# Side-chain edits in a minibinder against glutathione S-transferase

The target was a bacterial glutathione S-transferase.

Target sequence: MTKIRVSAFRWVPPFAQGLVRDLRVRWALEEAGLVYEERLIGQGDQASESYRRLQPFGQVPTYEEDGLVLFESGAIVLHIAERSDVLMPSDPAARARCKAWMFAALNTIEPPIQNVAEIDLFCPEEAWAKQRRPAAVQAVKERLEQLSAWLGGREYLEDHFTAGDLLMTTVLRILRHTDLVAQIPALEAYRLRCEARPAFQRALAAQMAPFAAS

Starting minibinder sequence: SKEKKELEELAKDYAKNFDYLSEEEKEEYLEEISKFSKYFSKIEIEYTVAYAFFIENNRKGRPYI

Here is the predicted structure of the unmutated complex.
């Protein structure tokens, strides 16, 4: 009777398909070998009072398990990762570094990337967006160069694939409409390596499936 | 088309104001949107409305990507 349920949108515009943040949770569940079902909602439902009792900021995804309700894709991924040898190393120092990378993906790398995404995908005709774009792109380039310098010749951010790489990959994917990641061959290879994982491919297919039915 | 642009603007206005609408006001918007069934399929109308909500909710700080 115990079920994991993950909220997601029934449909999003094509430019966002394959980028919605439930992908992070779906991917973590696939890596962990955990079965889940979808709670599909329509556009606008996330603002309802009933949904806001699950997620006070009106966002997807949410995670439900045995009466536990979580929100924040990073926290949900961490919750799943603590149950998986694939996503979280056993060594305490390695676990701490994994968590550091999870927060770096979401708090250091994603914010400048989201600024570019807002400009390019949501507000491209706004005068303020056109004026800010050069500086916003430069901020992304600086963070990507710093990330690339750390990655160096490594396959992953640490010794093995972890939840840190999972989140970082989904963050880098936000830039798919640009060549900003592709301009840095090590990062492009890294992103592709992580996306080649069968669990990623299953997670992406699962997010995309409802969009095709629409 | 002129009708498509009119639907798009109505959908945008609905999404932009949604958080502040009474249930009666929401019904009024939906009634006005439904009049476009004379010009567009149900699926096309639904997609236009869903698109407007996706854009406006992101602008309200509810990012989805």
């Amino acid at each position: 009777m115990t079920k994991i349920r993950v909220s997601a949108f029934r449909w999003v515009p094509p430019f966002a398909q394959g980028l919605v943040r439930d992908l992070r949770v779906r991917w973590a569940l696939e890596e962990a070998g955990l079965v889940y079902e979808e709670r599909l909602i329509g556009q606008g439902d996330q603002a309802s009072e009933s949904y806001r009792r699950l997620q006070p900021f009106g966002q997807v995804p949410t995670y439900e398990e045995d009466g536990l309700v979580l929100f924040e894709s990073g926290a949900i991924v961490l919750h799943i990762a603590e149950r998986s040898d694939v996503l979280m190393p056993s060594d305490p120092a390695a676990r701490a570094r994994c968590k550091a990378w999870m927060f770096a993906a979401l708090n250091t790398i994603e914010p400048p990337i989201q600024n570019v995404a807002e400009i390019d995908l949501f507000c491209p005709e706004e005068a303020w967006a056109k004026q800010r774009r050069p500086a916003a792109v430069q901020a992304v380039k600086e963070r990507l160069e710093q990330l690339s310098a750390w990655l160096g010749g490594r396959e992953y951010l640490e010794d093995h694939f972890t939840a840190g790489d999972l989140l970082m990959t989904t963050v880098l994917r936000i830039l798919r409409h640009t060549d900003l990641v592709a301009q840095i061959p090590a990062l492009e290879a890294y992103r592709l390596r992580c996306e080649a994982r069968p669990a990623f491919q299953r997670a992406l297919a699962a997010q995309m499936a409802p969009f095709a039915a629409s | 088309s002129k009708e498509k642009k009119e639907l798009e603007e109505l959908a945008k206005d609905y999404a932009k104001n949604f958080d502040y609408l009474s249930e009666e006001e929401k019904e009024e918007y939906l009634e006005e949107i439904s009049k476009f069934s004379k010009y567009f399929s149900k699926i096309e109308i639904e997609y236009t409305v869903a698109y407007a909500f996706f854009i406006e909710n992101n602008r309200k700080g509810r990012p989805y990507i």

All structures and outcomes were computed, and none was measured experimentally.

## 1. Y64R

Y64R replaced a tyrosine in the binder's C-terminal loop with a flexible, positively charged arginine. The tyrosine's contacts were unknown, because the starting design, the first baseline, could not be placed reliably on the target. The candidate was expected to bind about as well and was not retained. Its placement was also uncertain.

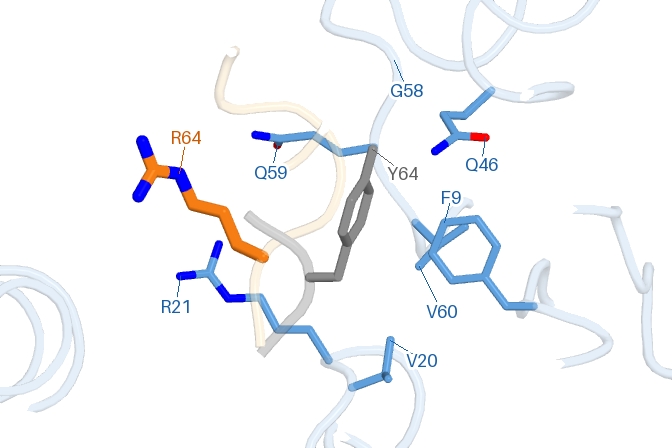
Y64R is shown near target F9, R21, Q46 and Q59, with the old side chain in gray, the new one in orange and target residues in blue. These views use one predicted model apiece and draw its polar contacts as dashes; the text counts only contacts that most of the models share.

## 2. I65H

The binder's terminal isoleucine, whose partners were unresolved, became a more polar, aromatic histidine in I65H. Predicted binding was essentially unchanged, and the baseline stayed. No dependable contacts emerged for the new ring.

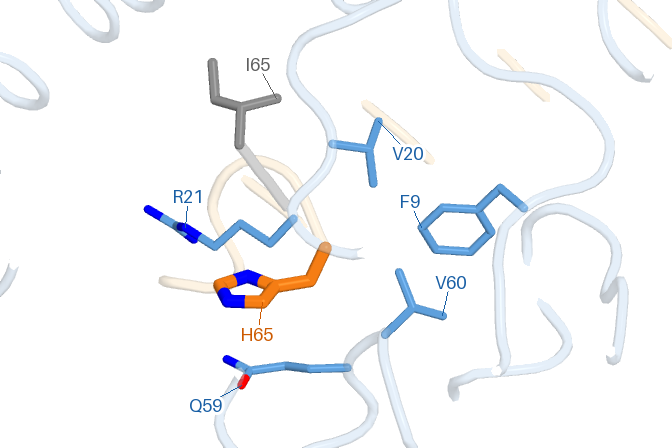
I65H is shown with target F9, V20, R21 and Q59, the old binder overlaid on the new pose.

## 3. I65A

I65A cut the same isoleucine back to a methyl group. This candidate was expected to be a weaker binder and was set aside. Lost side-chain bulk may have mattered, although there was no trustworthy binding geometry to confirm it.

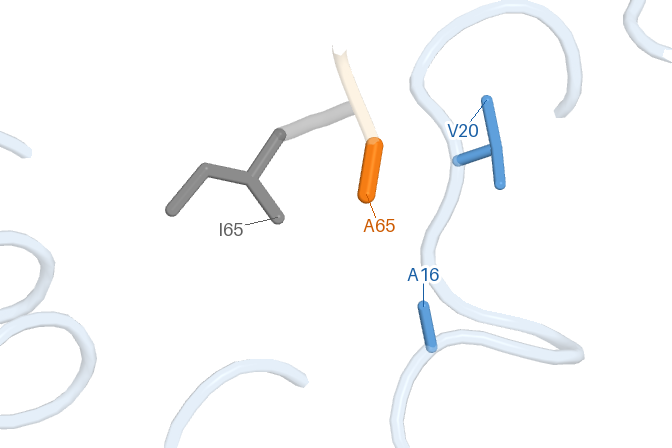
I65A appears beside target A16 and V20, with the old binder superimposed on the new pose.

## 4. I65N

I65N exchanged that isoleucine for a polar amide of similar size. The candidate was expected to be neither stronger nor weaker, leaving the baseline in place. Its contacts were unresolved, but the results with histidine, alanine and asparagine suggested that, in this background, size mattered more than hydrophobicity.

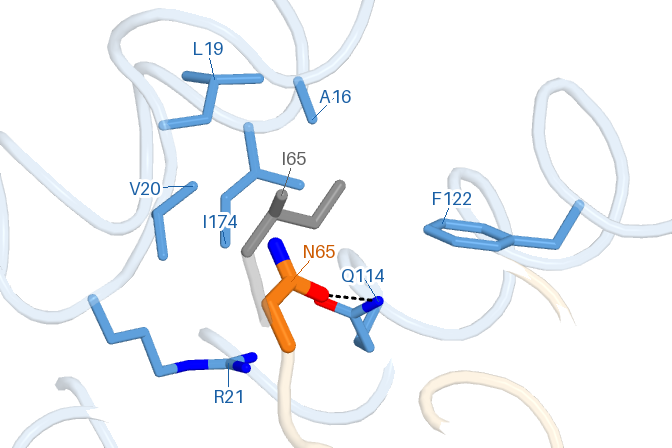
I65N is drawn among target A16, L19, V20, R21, Q114 and F122.

## 5. Y47S

In the binder's third helix, Y47S replaced a tyrosine without established partners by serine, keeping a hydroxyl but removing the ring. Expected binding remained about level, and the edit was not kept. The complex was still too uncertain to assign contacts.

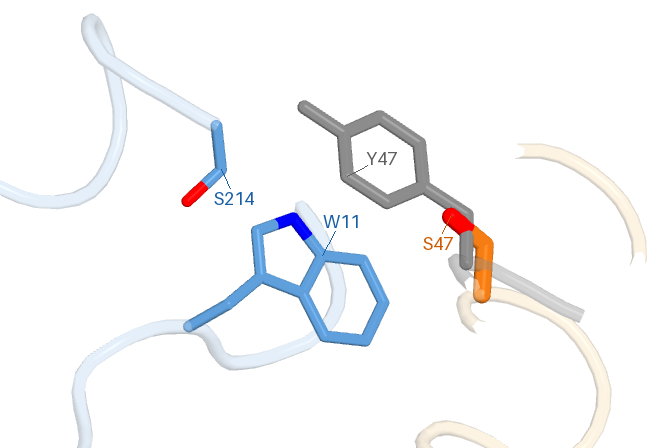
Y47S is shown with target W11 and S214.

## 6. A50Y

A50Y put a large aromatic side chain one helical turn further along, replacing an alanine whose surroundings were undefined. A weaker binder was predicted, so alanine remained. Crowding was a plausible cause, though the tyrosine could not be located reliably against the target.

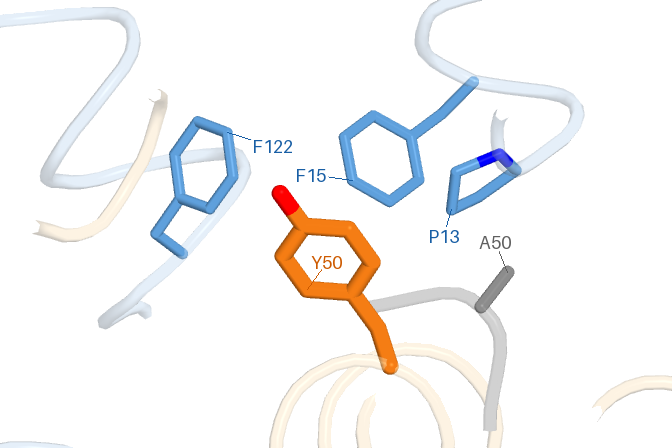
A50Y appears with target P13, F15 and F122, the old binder overlaid on the new pose.

## 7. R62L

R62L exchanged a charged arginine in the binder's terminal loop, also without known partners, for hydrophobic leucine. The candidate was expected to bind more weakly and was dropped. With its placement unsettled, no contact explained the loss.

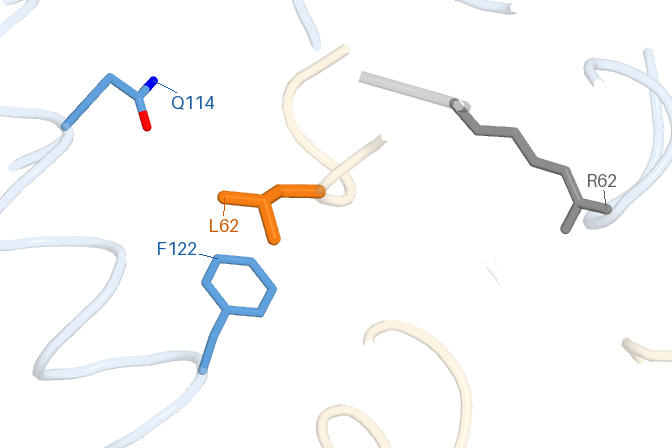
R62L is shown near target Q114 and F122, with the old binder superimposed on the new pose.

## 8. F54Y

F54Y added a hydroxyl to a third-helix phenylalanine whose contacts were undetermined. The prediction was for a weaker binder, and phenylalanine was retained. Burying a hydroxyl without a hydrogen-bond partner can be costly, but the uncertain geometry left that explanation speculative.

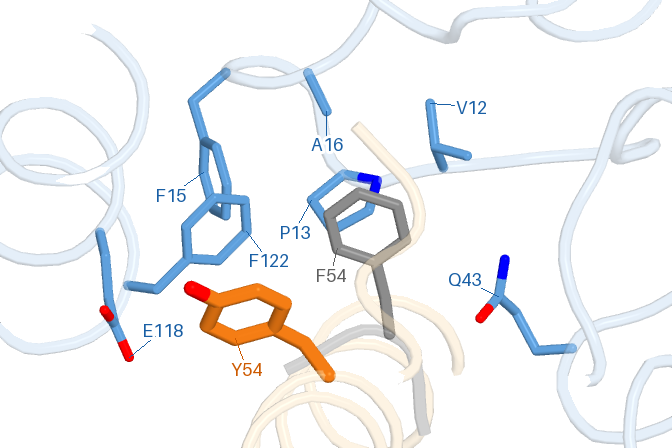
F54Y is drawn among target V12, P13, F15, A16, Q43 and F122.

## 9. Y51T

Y51T replaced another third-helix tyrosine of unknown contacts with the smaller, branched threonine. This candidate was expected to be a stronger binder and became the baseline. The binder could now be placed with confidence, with its T51 resting against target P13. The tyrosine may have been too bulky to let the helix settle beside this rigid proline.

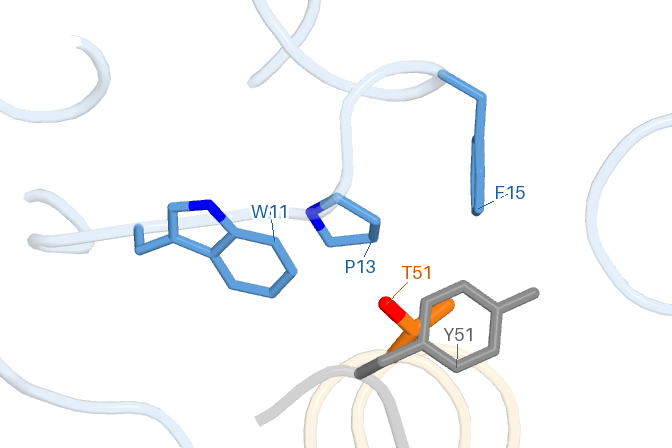
Y51T is shown beside target W11, P13 and F15.

## 10. I65Q

I65Q introduced glutamine at the end of the new baseline. Here the binder's I65 lay against target A16, L19, V20 and F122, while its backbone hydrogen-bonded to target R21 and Q114. The candidate was expected to be a weaker binder and was rejected. It also lost its well-defined placement, perhaps because a long polar side chain suited this nonpolar patch poorly. Histidine and asparagine had been tolerated, but in a baseline that may have had little packing to lose.

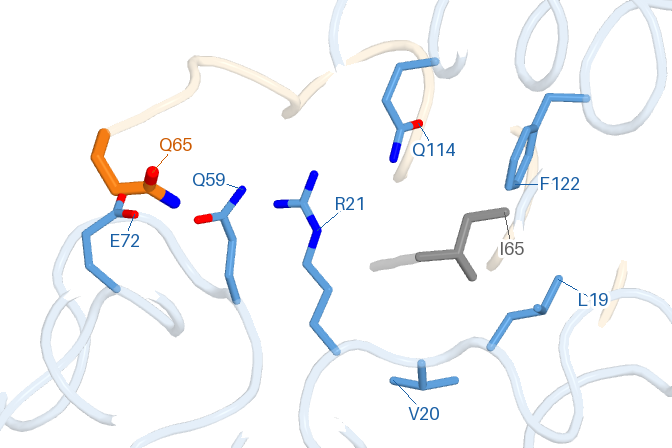
I65Q appears with target L19, V20, R21, Q114 and F122, the variant overlaid on the earlier design's pose.

## 11. F53L

F53L substituted leucine for a third-helix phenylalanine that made no consistent contact with the target. A far stronger binder was predicted, and the edit joined Y51T in the baseline.

The binder's L53 packed against target Q43. Elsewhere, binder F18 met target G44, the backbone of binder P63 hydrogen-bonded to target Q59, and binder Y64 hydrogen-bonded to the backbone of target G58. These scattered gains suggested that the smaller, helix-favoring leucine let the whole binder seat more closely.

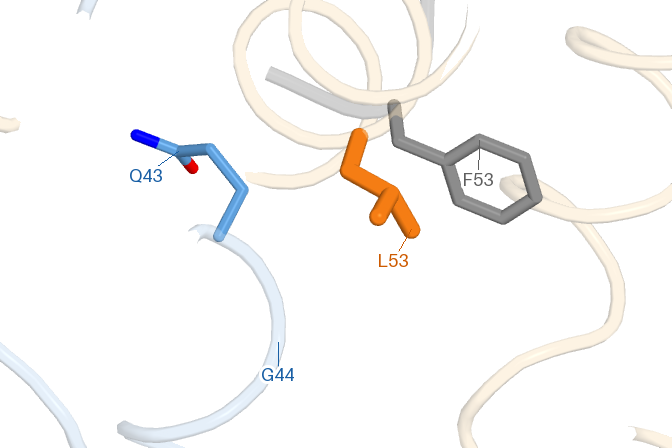
F53L is shown next to target Q43 and G44.

## 12. Y64W

Y64W enlarged the aromatic residue in the binder's terminal loop. The tyrosine had packed against target F9, Q46 and Q59 and hydrogen-bonded to Q46 and the G58 backbone, while its main chain bonded to that of target R21. The candidate was expected to be a far weaker binder and was discarded.

Tryptophan kept the packing partners and the main-chain bond, and also touched target G58 and V60, but lost the side-chain hydrogen bonds. Binder P63 lost its contacts with target R21 and Q59, and binder I65 left target V20. The larger ring, lacking tyrosine's hydroxyl, probably disturbed the fit of the loop.

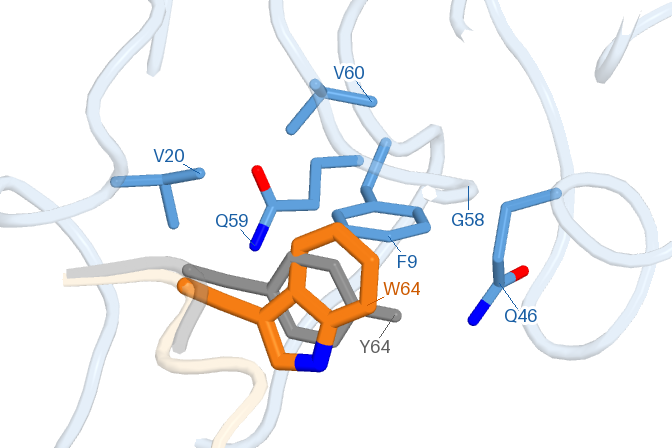
Y64W is drawn with target F9, V20, Q46, G58, Q59 and V60.

## 13. F54D

F54D placed a short, negatively charged aspartate in the third helix, where phenylalanine had nestled among target V12, P13, F15, A16, Q43 and F122. Predicted binding was much weaker, so the baseline stood. The candidate could no longer be positioned reliably. Together with F54Y, this suggested that the largely hydrophobic pocket favored a nonpolar ring and tolerated added polarity poorly.

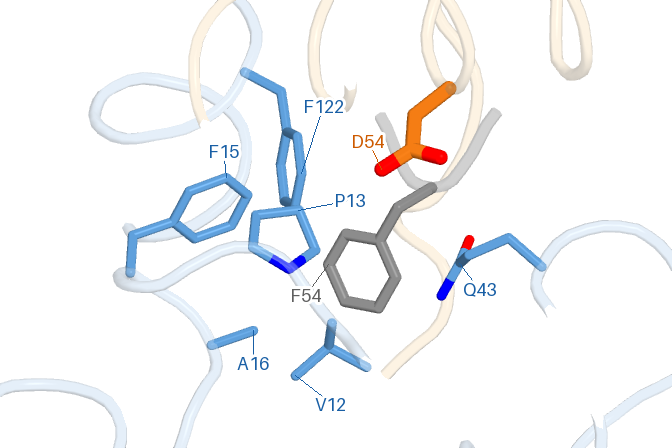
F54D is shown among target V12, P13, F15, A16, Q43 and F122.

## 14. Y47R

Y47R replaced a third-helix tyrosine that touched target W11 and S214 and hydrogen-bonded to the S214 backbone. The result was expected to be a stronger binder, and it became the baseline. The arginine still lay against target W11 and hydrogen-bonded to the backbones of both target F211 and S214. Its length and multiple hydrogen-bond donors likely suited these carbonyls. Serine, which had made little difference in the starting design, lacked that reach.

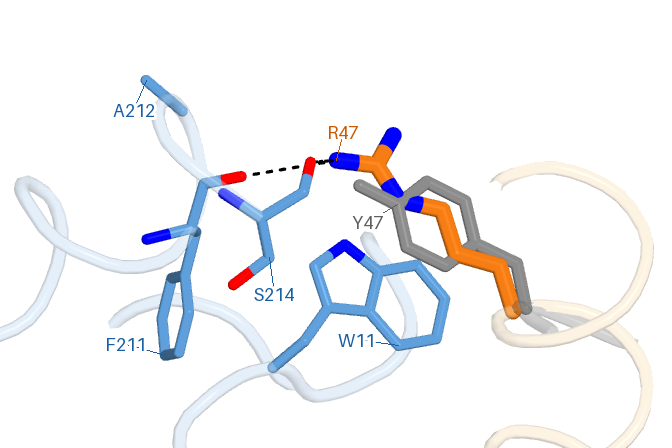
Y47R appears with target W11, F211, A212 and S214.

## 15. F18H

In the binder's first helix, F18H changed the phenylalanine resting on target G44 to histidine. This candidate was expected to bind far more weakly and was not adopted. Histidine still touched G44, so the contacts did not explain the loss. A smaller, more polar ring may have covered the glycine backbone less favorably.

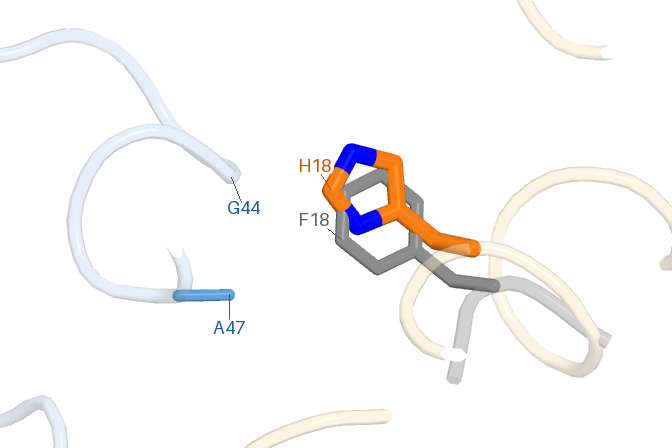
F18H is shown beside target G44 and A47.

## The final design and the target's preferences

The best design combined Y51T, F53L and Y47R. It had a confidently modelled interface and was expected to be a far stronger binder than the starting design.

Final sequence: SKEKKELEELAKDYAKNFDYLSEEEKEEYLEEISKFSKYFSKIEIERTVATALFIENNRKGRPYI

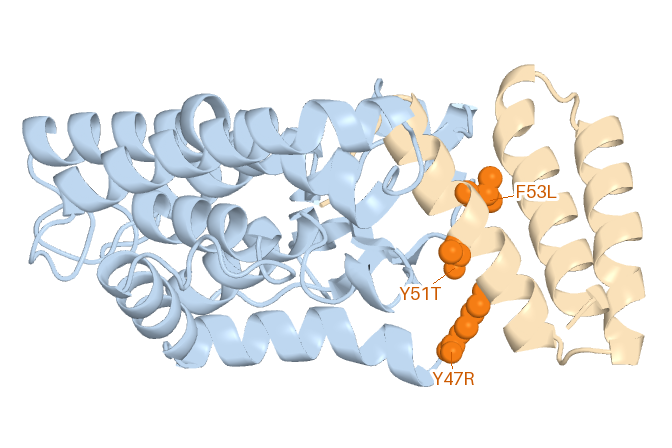
The whole final complex is shown with the target in pale blue, the binder in pale orange and the side chains that differ from the start as orange spheres.

The predictions favored an interface carried by the binder's third helix and terminal loop. On the helix, they favored a nonpolar ring at position 54, in the pocket around target P13, F15 and F122, with modest side chains nearby: alanine at 50, threonine at 51 and leucine at 53. Arginine was preferred at 47, reaching the target's C-terminal backbone. Binder I55 and N58 also packed against target F122, and binder R59 formed a salt bridge with target E126, although these positions were not varied.

In the loop, the predictions favored tyrosine at 64, for both packing and hydrogen bonding, and isoleucine at 65, against the target's nonpolar patch. Phenylalanine was preferred at 18 in the first helix. The modelled outcomes argued against bulky aromatics at binder positions 50, 51 and 53, added polarity at 18 and 54, and tryptophan at 64. With less structural support, they also disfavored leucine at 62 and alanine or glutamine at 65.